# Reading mutations in a minibinder against SarZ

Target, the HTH-type transcriptional regulator SarZ from Helicobacter: MIKDKHLGHQIGRVSRNFQAFFINELKAYNLSFEQGVVLLYIEEDSQIYINHIAKELDKNKATISREIQRLIAKGFASKKLAQNDKRTYIFTLTPKGKNASLLLRTKLMQLEALIHEICTQQEIDTCLDVLTRIRLMLEDALLKQSQLA

Starting binder, a 74-residue minibinder: SRPKTLPELMDEFMETKREVRRALENGASKEYVESLIKRLEELLAEMIKFPGFDKRPAVQIIKTLKRKKAKKFS

The two are predicted to dock like this:
Amino acid sequence: MIKDKHLGHQIGRVSRNFQAFFINELKAYNLSFEQGVVLLYIEEDSQIYINHIAKELDKNKATISREIQRLIAKGFASKKLAQNDKRTYIFTLTPKGKNASLLLRTKLMQLEALIHEICTQQEIDTCLDVLTRIRLMLEDALLKQSQLA
Amino acid sequence: SRPKTLPELMDEFMETKREVRRALENGASKEYVESLIKRLEELLAEMIKFPGFDKRPAVQIIKTLKRKKAKKFS
């Protein structure tokens, strides 16, 4: 009961259950959870750069590059040089990638519907705002820790 | 304007759904809530044109919101 009041413990439990909610869909495409998240950020016909994906996912470029290369190797995505900058790659989904994205997005709609059965929209909006503020504070604190170490 | 992709339509659907819920929670007019639900139905009609789109979650969402509207304004 006391550990149920520890914010970090509860965030971890919820995160693991969120990932488990998608396990069958991810297995159907032989995707990790991280690969599934990266896939959802790559959009058909959009020019998306690795920096944009890294910023949106709050991860370093090397991590995102590895996941994108695995997606390309598995046939979910492709890359090409940007028309305006021949040194920069953009990414698009293949037909296989679009089908996987559609399955995952549909599952996300189902999950949000389940959450709405137990939470008001105001509660969800407040929760998202609080989690965002905590994430940004921790990112800054962790950056300062690495600079001092 | 260019035709919207299915992911773009799904994102608009989900944000419009969230706005219906905010409107109901914040005491918005029946007319405003009805206009948002009409927009959801229009988006669903566009999304079902795409091969592979599973309409069942979106249909259930609209049903749920219509019941909440009826309860709020009955």
């Amino acid at each position: 009961m006391i550990k149920d009041k520890h914010l970090g413990h509860q965030i971890g439990r919820v995160s693991r259950n969120f990932q488990a909610f998608f396990i069958n869909e991810l297995k159907a495409y032989n995707l990790s959870f991280e690969q599934g998240v990266v896939l959802l950020y790559i959009e058909e016909d959009s020019q998306i750069y690795i920096n944009h994906i890294a910023k949106e996912l709050d991860k370093n470029k090397a991590t995102i590059s590895r996941e994108i290369q695995r997606l390309i190797a598995k046939g979910f995505a492709s890359k090409k040089l940007a028309q305006n900058d021949k040194r920069t790659y953009i990414f698009t989904l293949t037909p296989k990638g679009k089908n996987a994205s559609l399955l995952l997005r549909t599952k996300l709609m189902q999950l949000e519907a389940l959450i709405h059965e137990i939470c008001t929209q105001q509660e969800i909006d407040t929760c998202l705002d609080v989690l965002t503020r905590i994430r940004l504070m921790l990112e800054d604190a962790l950056l300062k820790q690495s600079q001092l170490a | 304007s260019r035709p919207k992709t299915l992911p773009e339509l799904m994102d608009e659907f989900m944000e419009t759904k969230r706005e219906v819920r905010r409107a109901l929670e914040n005491g918005a007019s029946k007319e405003y809530v009805e206009s948002l639900i009409k927009r959801l139905e229009e988006l669903l009609a566009e999304m079902i044109k795409f091969p592979g789109f599973d309409k069942r979650p979106a249909v259930q969402i609209i049903k749920t919101l219509k019941r909440k509207k009826a309860k709020k304004f009955s």

The site is a mostly helical stretch of SarZ running from L102 to D125. Binder helix 1 lies along it, with L6, M10, F13 and M14 against the patch around target L102 and M109. Binder D11 forms a salt bridge with target R105, K17 and R18 with E112, and R22 with D125. Binder R21 and E25 reach the region from H116 to Q122, while P57 on helix 3 touches Q110.

All structures and binding effects here are computed, not measured. Each trial mutates the baseline, meaning the best design so far, and is compared with it.

## Trial 1: R22P

What happens when proline replaces R22 in binder helix 1?

Prediction: R22P is heavily disfavored by the calculation. R22 rests against target Q121 and forms a salt bridge with D125, whereas the mutant cannot be placed reliably on the target. Proline removes the charge and lacks the backbone NH a helix needs, so both changes probably contribute.

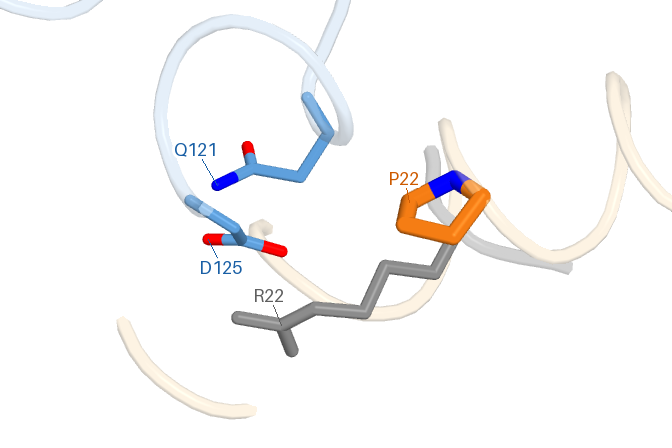
R22P overlaid on the baseline pose near target Q121 and D125, with the old side chain gray, the new one orange and target residues blue. Dashes in these pictures mark polar contacts in a single prediction; only those that persist from model to model count as bonds in the text.

## Trial 2: P57Y

How does tyrosine fare at position 57, on binder helix 3?

Prediction: The mutant comes out far behind. P57 sits against target Q110, but with tyrosine no dependable binding arrangement emerges. The large ring may not fit so close to the target helix.

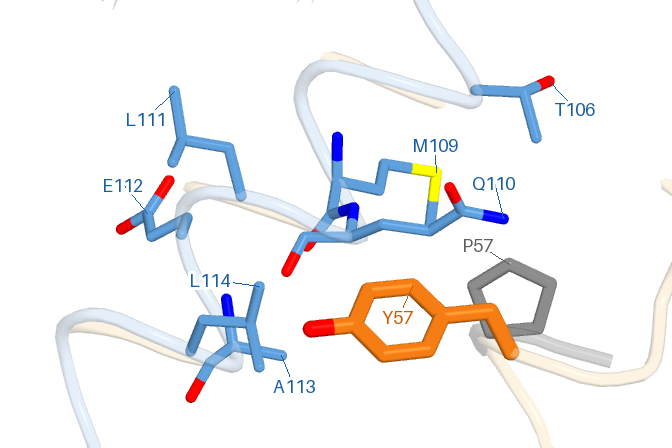
P57Y overlaid on the baseline pose, beside target T106 and M109 through L114.

## Trial 3: F13K

What does lysine do in place of F13 on binder helix 1?

Prediction: F13K is predicted to diminish binding sharply. The phenylalanine lies against target M109, and without it the complex is too uncertain to read. A charged side chain is likely a poor partner for nonpolar methionine.

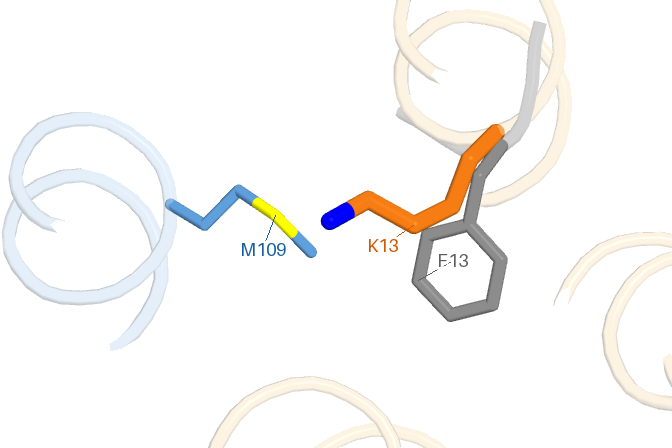
F13K overlaid on the baseline pose, next to target M109.

## Trial 4: M10E

What follows from putting glutamate at position 10 of binder helix 1?

Prediction: The calculation strongly disfavors it. M10 nestles among target L102, R105 and M109, while the mutant has no trustworthy placement. Although R105 offers an opposite charge, burying a carboxylate between leucine and methionine probably costs more than that pairing could repay.

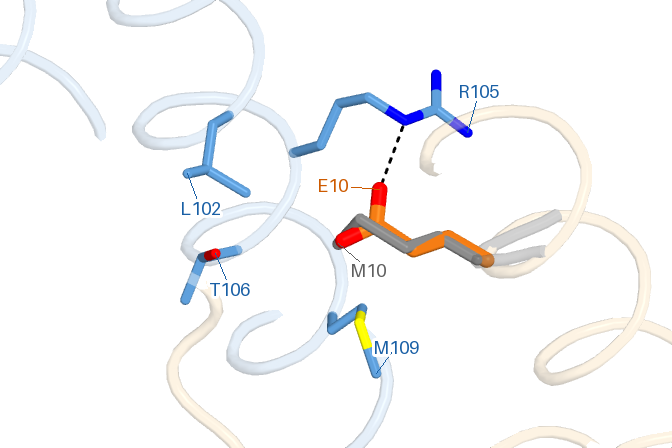
M10E with target L102, R105, T106 and M109.

## Trial 5: F53R

How does the binder respond to arginine at loop position 53?

Prediction: F53R comes out well behind, by a large margin. F53 only grazes target L102, yet the mutant's position on the target becomes uncertain. So faint a contact does not explain the result; the ring may help support the binder's own fold.

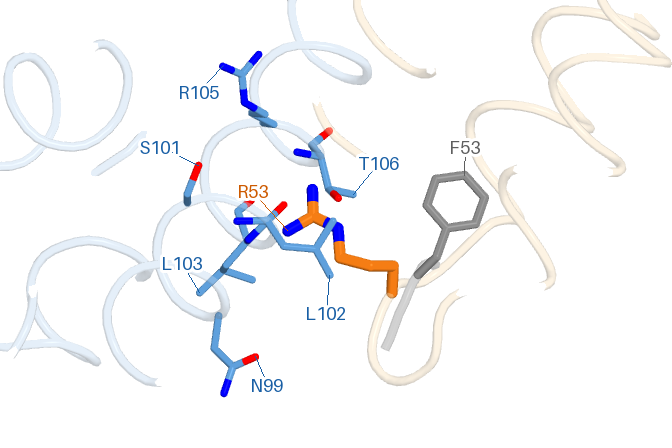
F53R overlaid on the baseline pose, near target N99, S101, L102, L103, R105 and T106.

## Trial 6: M10L

What changes when binder M10 becomes leucine?

Prediction: M10L is predicted to diminish binding. Methionine's close packing with target L102, R105 and M109 fades to marginal contact, although binder P7 now meets target E43. Taken with M10E, this suggests that nonpolar character helps but is not enough: shorter, branched leucine seems to lack methionine's flexible reach.

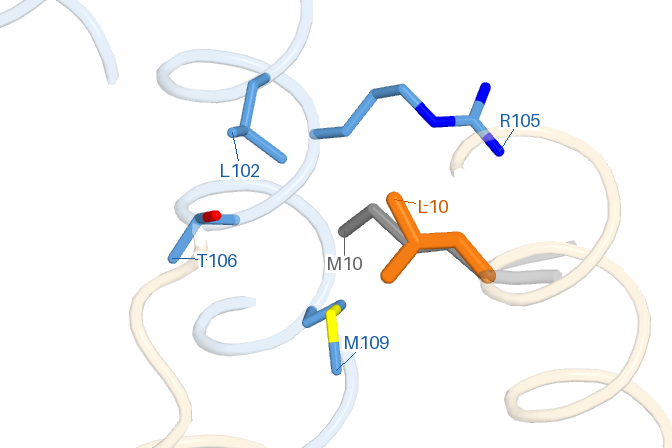
M10L among target L102, R105, T106 and M109.

## Trial 7: R18F

How does phenylalanine compare with R18 on binder helix 1?

Prediction: It is strongly disfavored by the calculation. R18 forms a salt bridge with target E112 and leans on Q121; the mutant yields no convincing complex. An aromatic ring cannot replace the charge pairing, which plausibly matters in this polar part of the site.

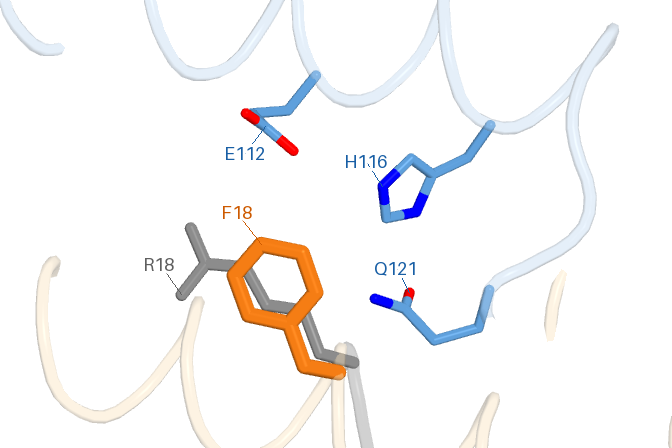
R18F with target E112, H116 and Q121.

## Trial 8: P57V

What is the effect of valine at binder position 57?

Prediction: P57V is predicted to boost binding. Where proline packs against target Q110, valine packs against both Q110 and M109. A compact, branched side chain appears to extend the nonpolar interface without tyrosine's bulk.

Elsewhere, binder P7 gains contact with target E43, binder R21 loses its packing with Q121, and binder D11 comes close to the like-charged target E44. P57V is carried forward into the baseline.

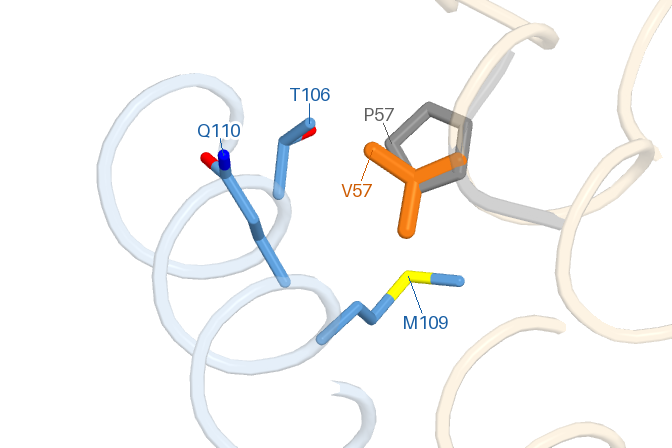
P57V beside target T106, M109 and Q110.

## Trial 9: E25D

What happens when E25, on binder helix 1, is shortened to aspartate?

Prediction: E25D comes out behind. Glutamate rests on target T120 and Q121 and hydrogen-bonds to the backbone of Q121 and Q122, while aspartate only brushes these residues. The charge is unchanged, so the likely problem is reach.

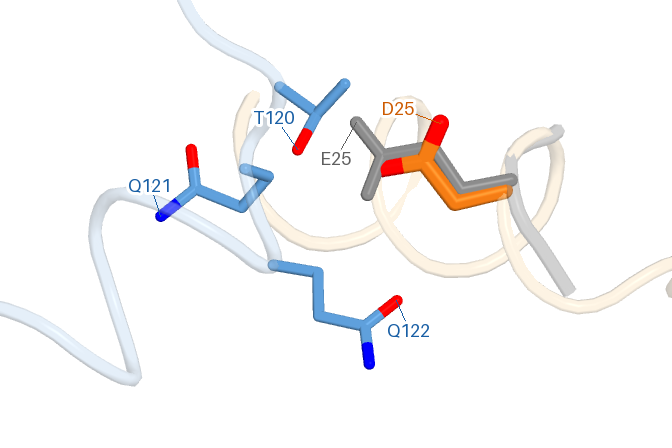
E25D with target T120, Q121 and Q122.

## Trial 10: R21Y

What does tyrosine do in place of R21 on binder helix 1?

Prediction: The calculation favors R21Y. In the baseline, arginine lies against target H116 and hydrogen-bonds to the backbone of H116 and C119. Tyrosine gives up those bonds and packs against both H116 and Q121, so its broad ring may simply fit this surface better.

Binder K17 also loses its hydrogen bond to H116, and binder D11 is no longer close to target E44, which may ease repulsion. The baseline now carries P57V+R21Y.

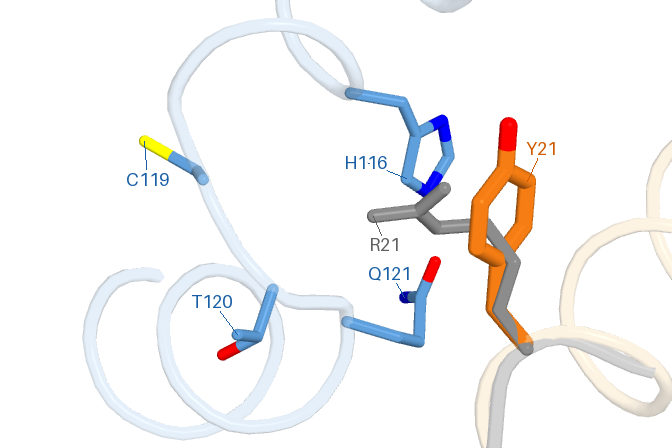
R21Y with target H116, C119, T120 and Q121.

## Trial 11: E25K

How does reversing the charge at binder position 25 play out?

Prediction: E25K is predicted to diminish binding greatly. Glutamate's contacts with target T120, Q121 and Q122 disappear, with no lasting contact from lysine, and binder Y21 loses Q121. Lysine cannot accept hydrogen bonds from backbone NH groups. Together with E25D, this suggests a need for an acceptor on a sufficiently long side chain.

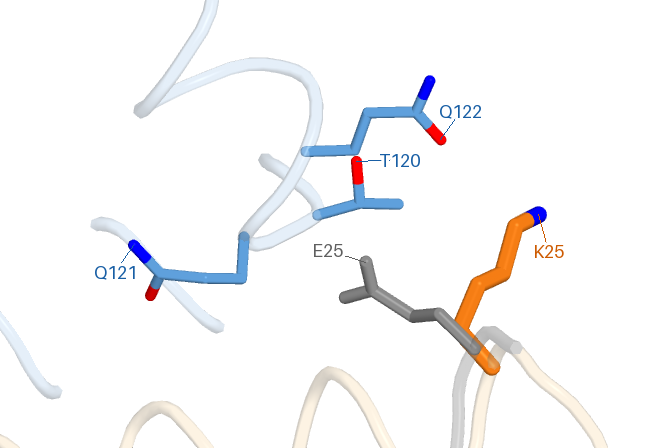
E25K near target T120, Q121 and Q122.

## Trial 12: V57G

What results from trimming binder V57 to glycine?

Prediction: The mutant comes out behind. Valine's packing with target M109 and Q110 shrinks to a faint touch on M109. Binder I61 picks up contact with M109, but binder F13 loses it. Glycine probably leaves a gap and may loosen helix 3; with P57Y, this points to a preference for moderate size.

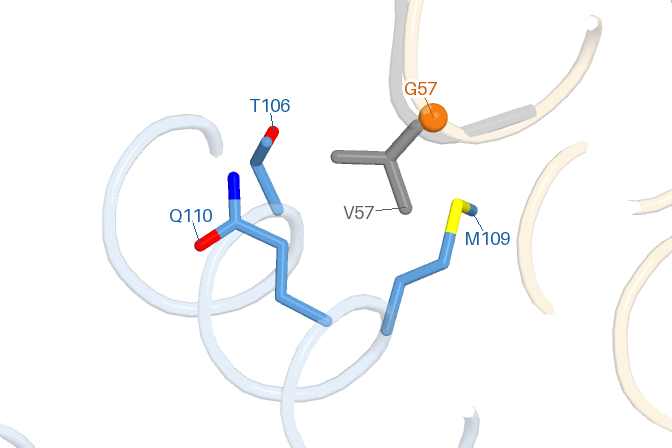
V57G beside target T106, M109 and Q110.

## Trial 13: R22N

How does asparagine fare at binder position 22?

Prediction: R22N is disfavored by the calculation. Asparagine keeps arginine's contact with target Q121 but not the salt bridge with D125. Binder Y21 also loses Q121, while binder K17 regains its hydrogen bond to H116. Both substitutions tried here remove the positive charge, suggesting that the D125 pairing matters, with proline probably adding helix strain.

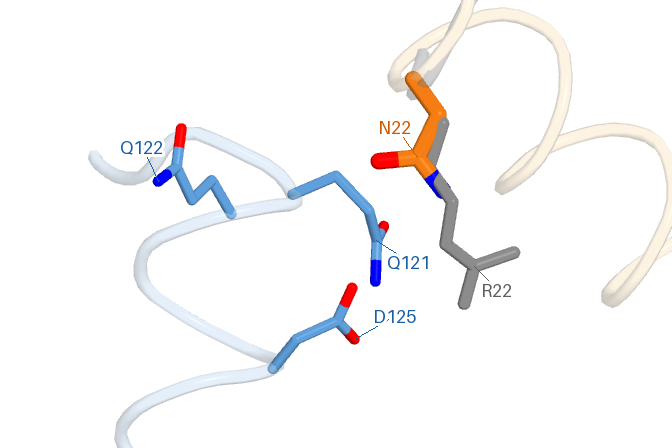
R22N with target Q121, Q122 and D125.

## Trial 14: A45K

What does lysine do at position 45, on binder helix 2?

Prediction: A45K comes out about level with the baseline. Neither alanine nor lysine keeps up any contact with the target, which likely explains the indifference. The mutation is not carried forward.

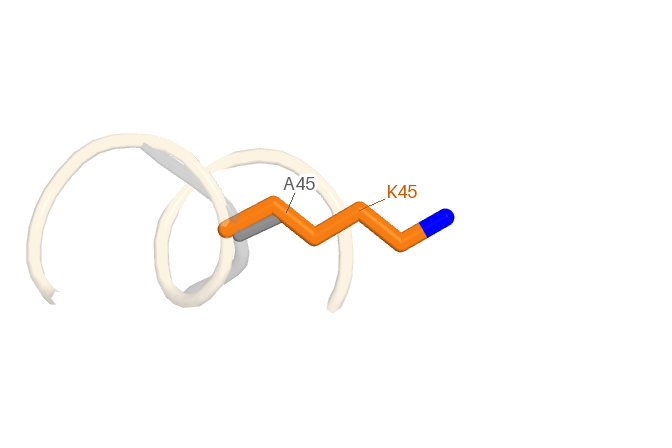
A45K, with no target residue near enough to be drawn.

## Trial 15: K17S

What happens when serine replaces K17 on binder helix 1?

Prediction: Binding is predicted to stay roughly the same. Lysine forms a salt bridge with target E112 and rests against H116, whereas serine makes no persistent contact. The lost contacts do not explain this tolerance, though binder R18, which also pairs with E112, may be sufficient. The baseline keeps K17.

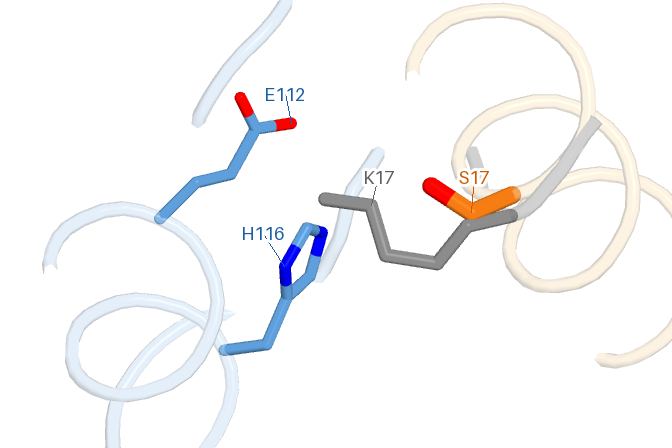
K17S near target E112 and H116.

## Trial 16: F13L

How does leucine compare with F13 in the binder?

Prediction: F13L is predicted to diminish binding. Phenylalanine packs against target M109, which leucine hardly reaches. Leucine costs less than lysine did in its own trial, suggesting that this position needs both nonpolar character and a broad surface.

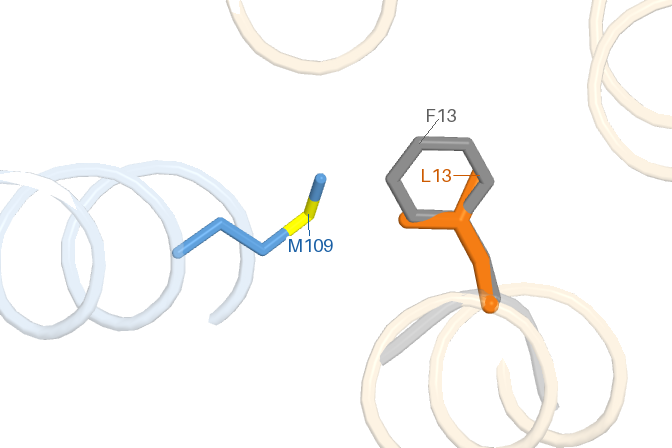
F13L next to target M109.

## The resulting design

The best design overall carries P57V+R21Y. It comes out far ahead of the starting binder in the prediction, and its interface is modeled with confidence.

Its sequence: SRPKTLPELMDEFMETKREVYRALENGASKEYVESLIKRLEELLAEMIKFPGFDKRVAVQIIKTLKRKKAKKFS

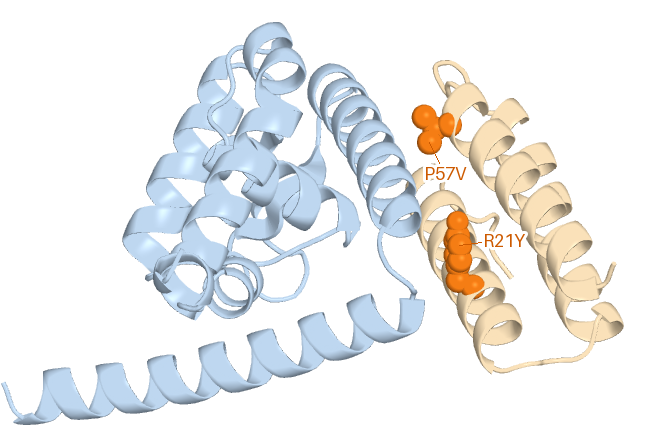
The whole final complex, with the target pale blue, the binder pale orange and the side chains changed by P57V+R21Y as orange spheres.

## What SarZ wants from a binder

Around target L102 and M109, the predictions favor closely fitted nonpolar side chains: flexible methionine at binder position 10, an aromatic ring at 13 and compact valine at 57. They disfavor charge at 10 and 13, and even leucine falls short at both. At 57, avoid the extremes of tyrosine and glycine. F53 is worth keeping despite its minimal target contact.

Toward the polar end of the site, the predictions favor arginine at binder positions 18 and 22, paired with target E112 and D125, and tyrosine at 21 against H116 and Q121. Position 25 does best with glutamate, which reaches the backbone of Q121 and Q122. Avoid shortening or reversing that acid, removing either arginine, or putting proline at 22.

Binder positions 17 and 45 tolerate the mutations tried. Binder L6, P7, D11 and M14 also contact the target, but their preferences remain untested.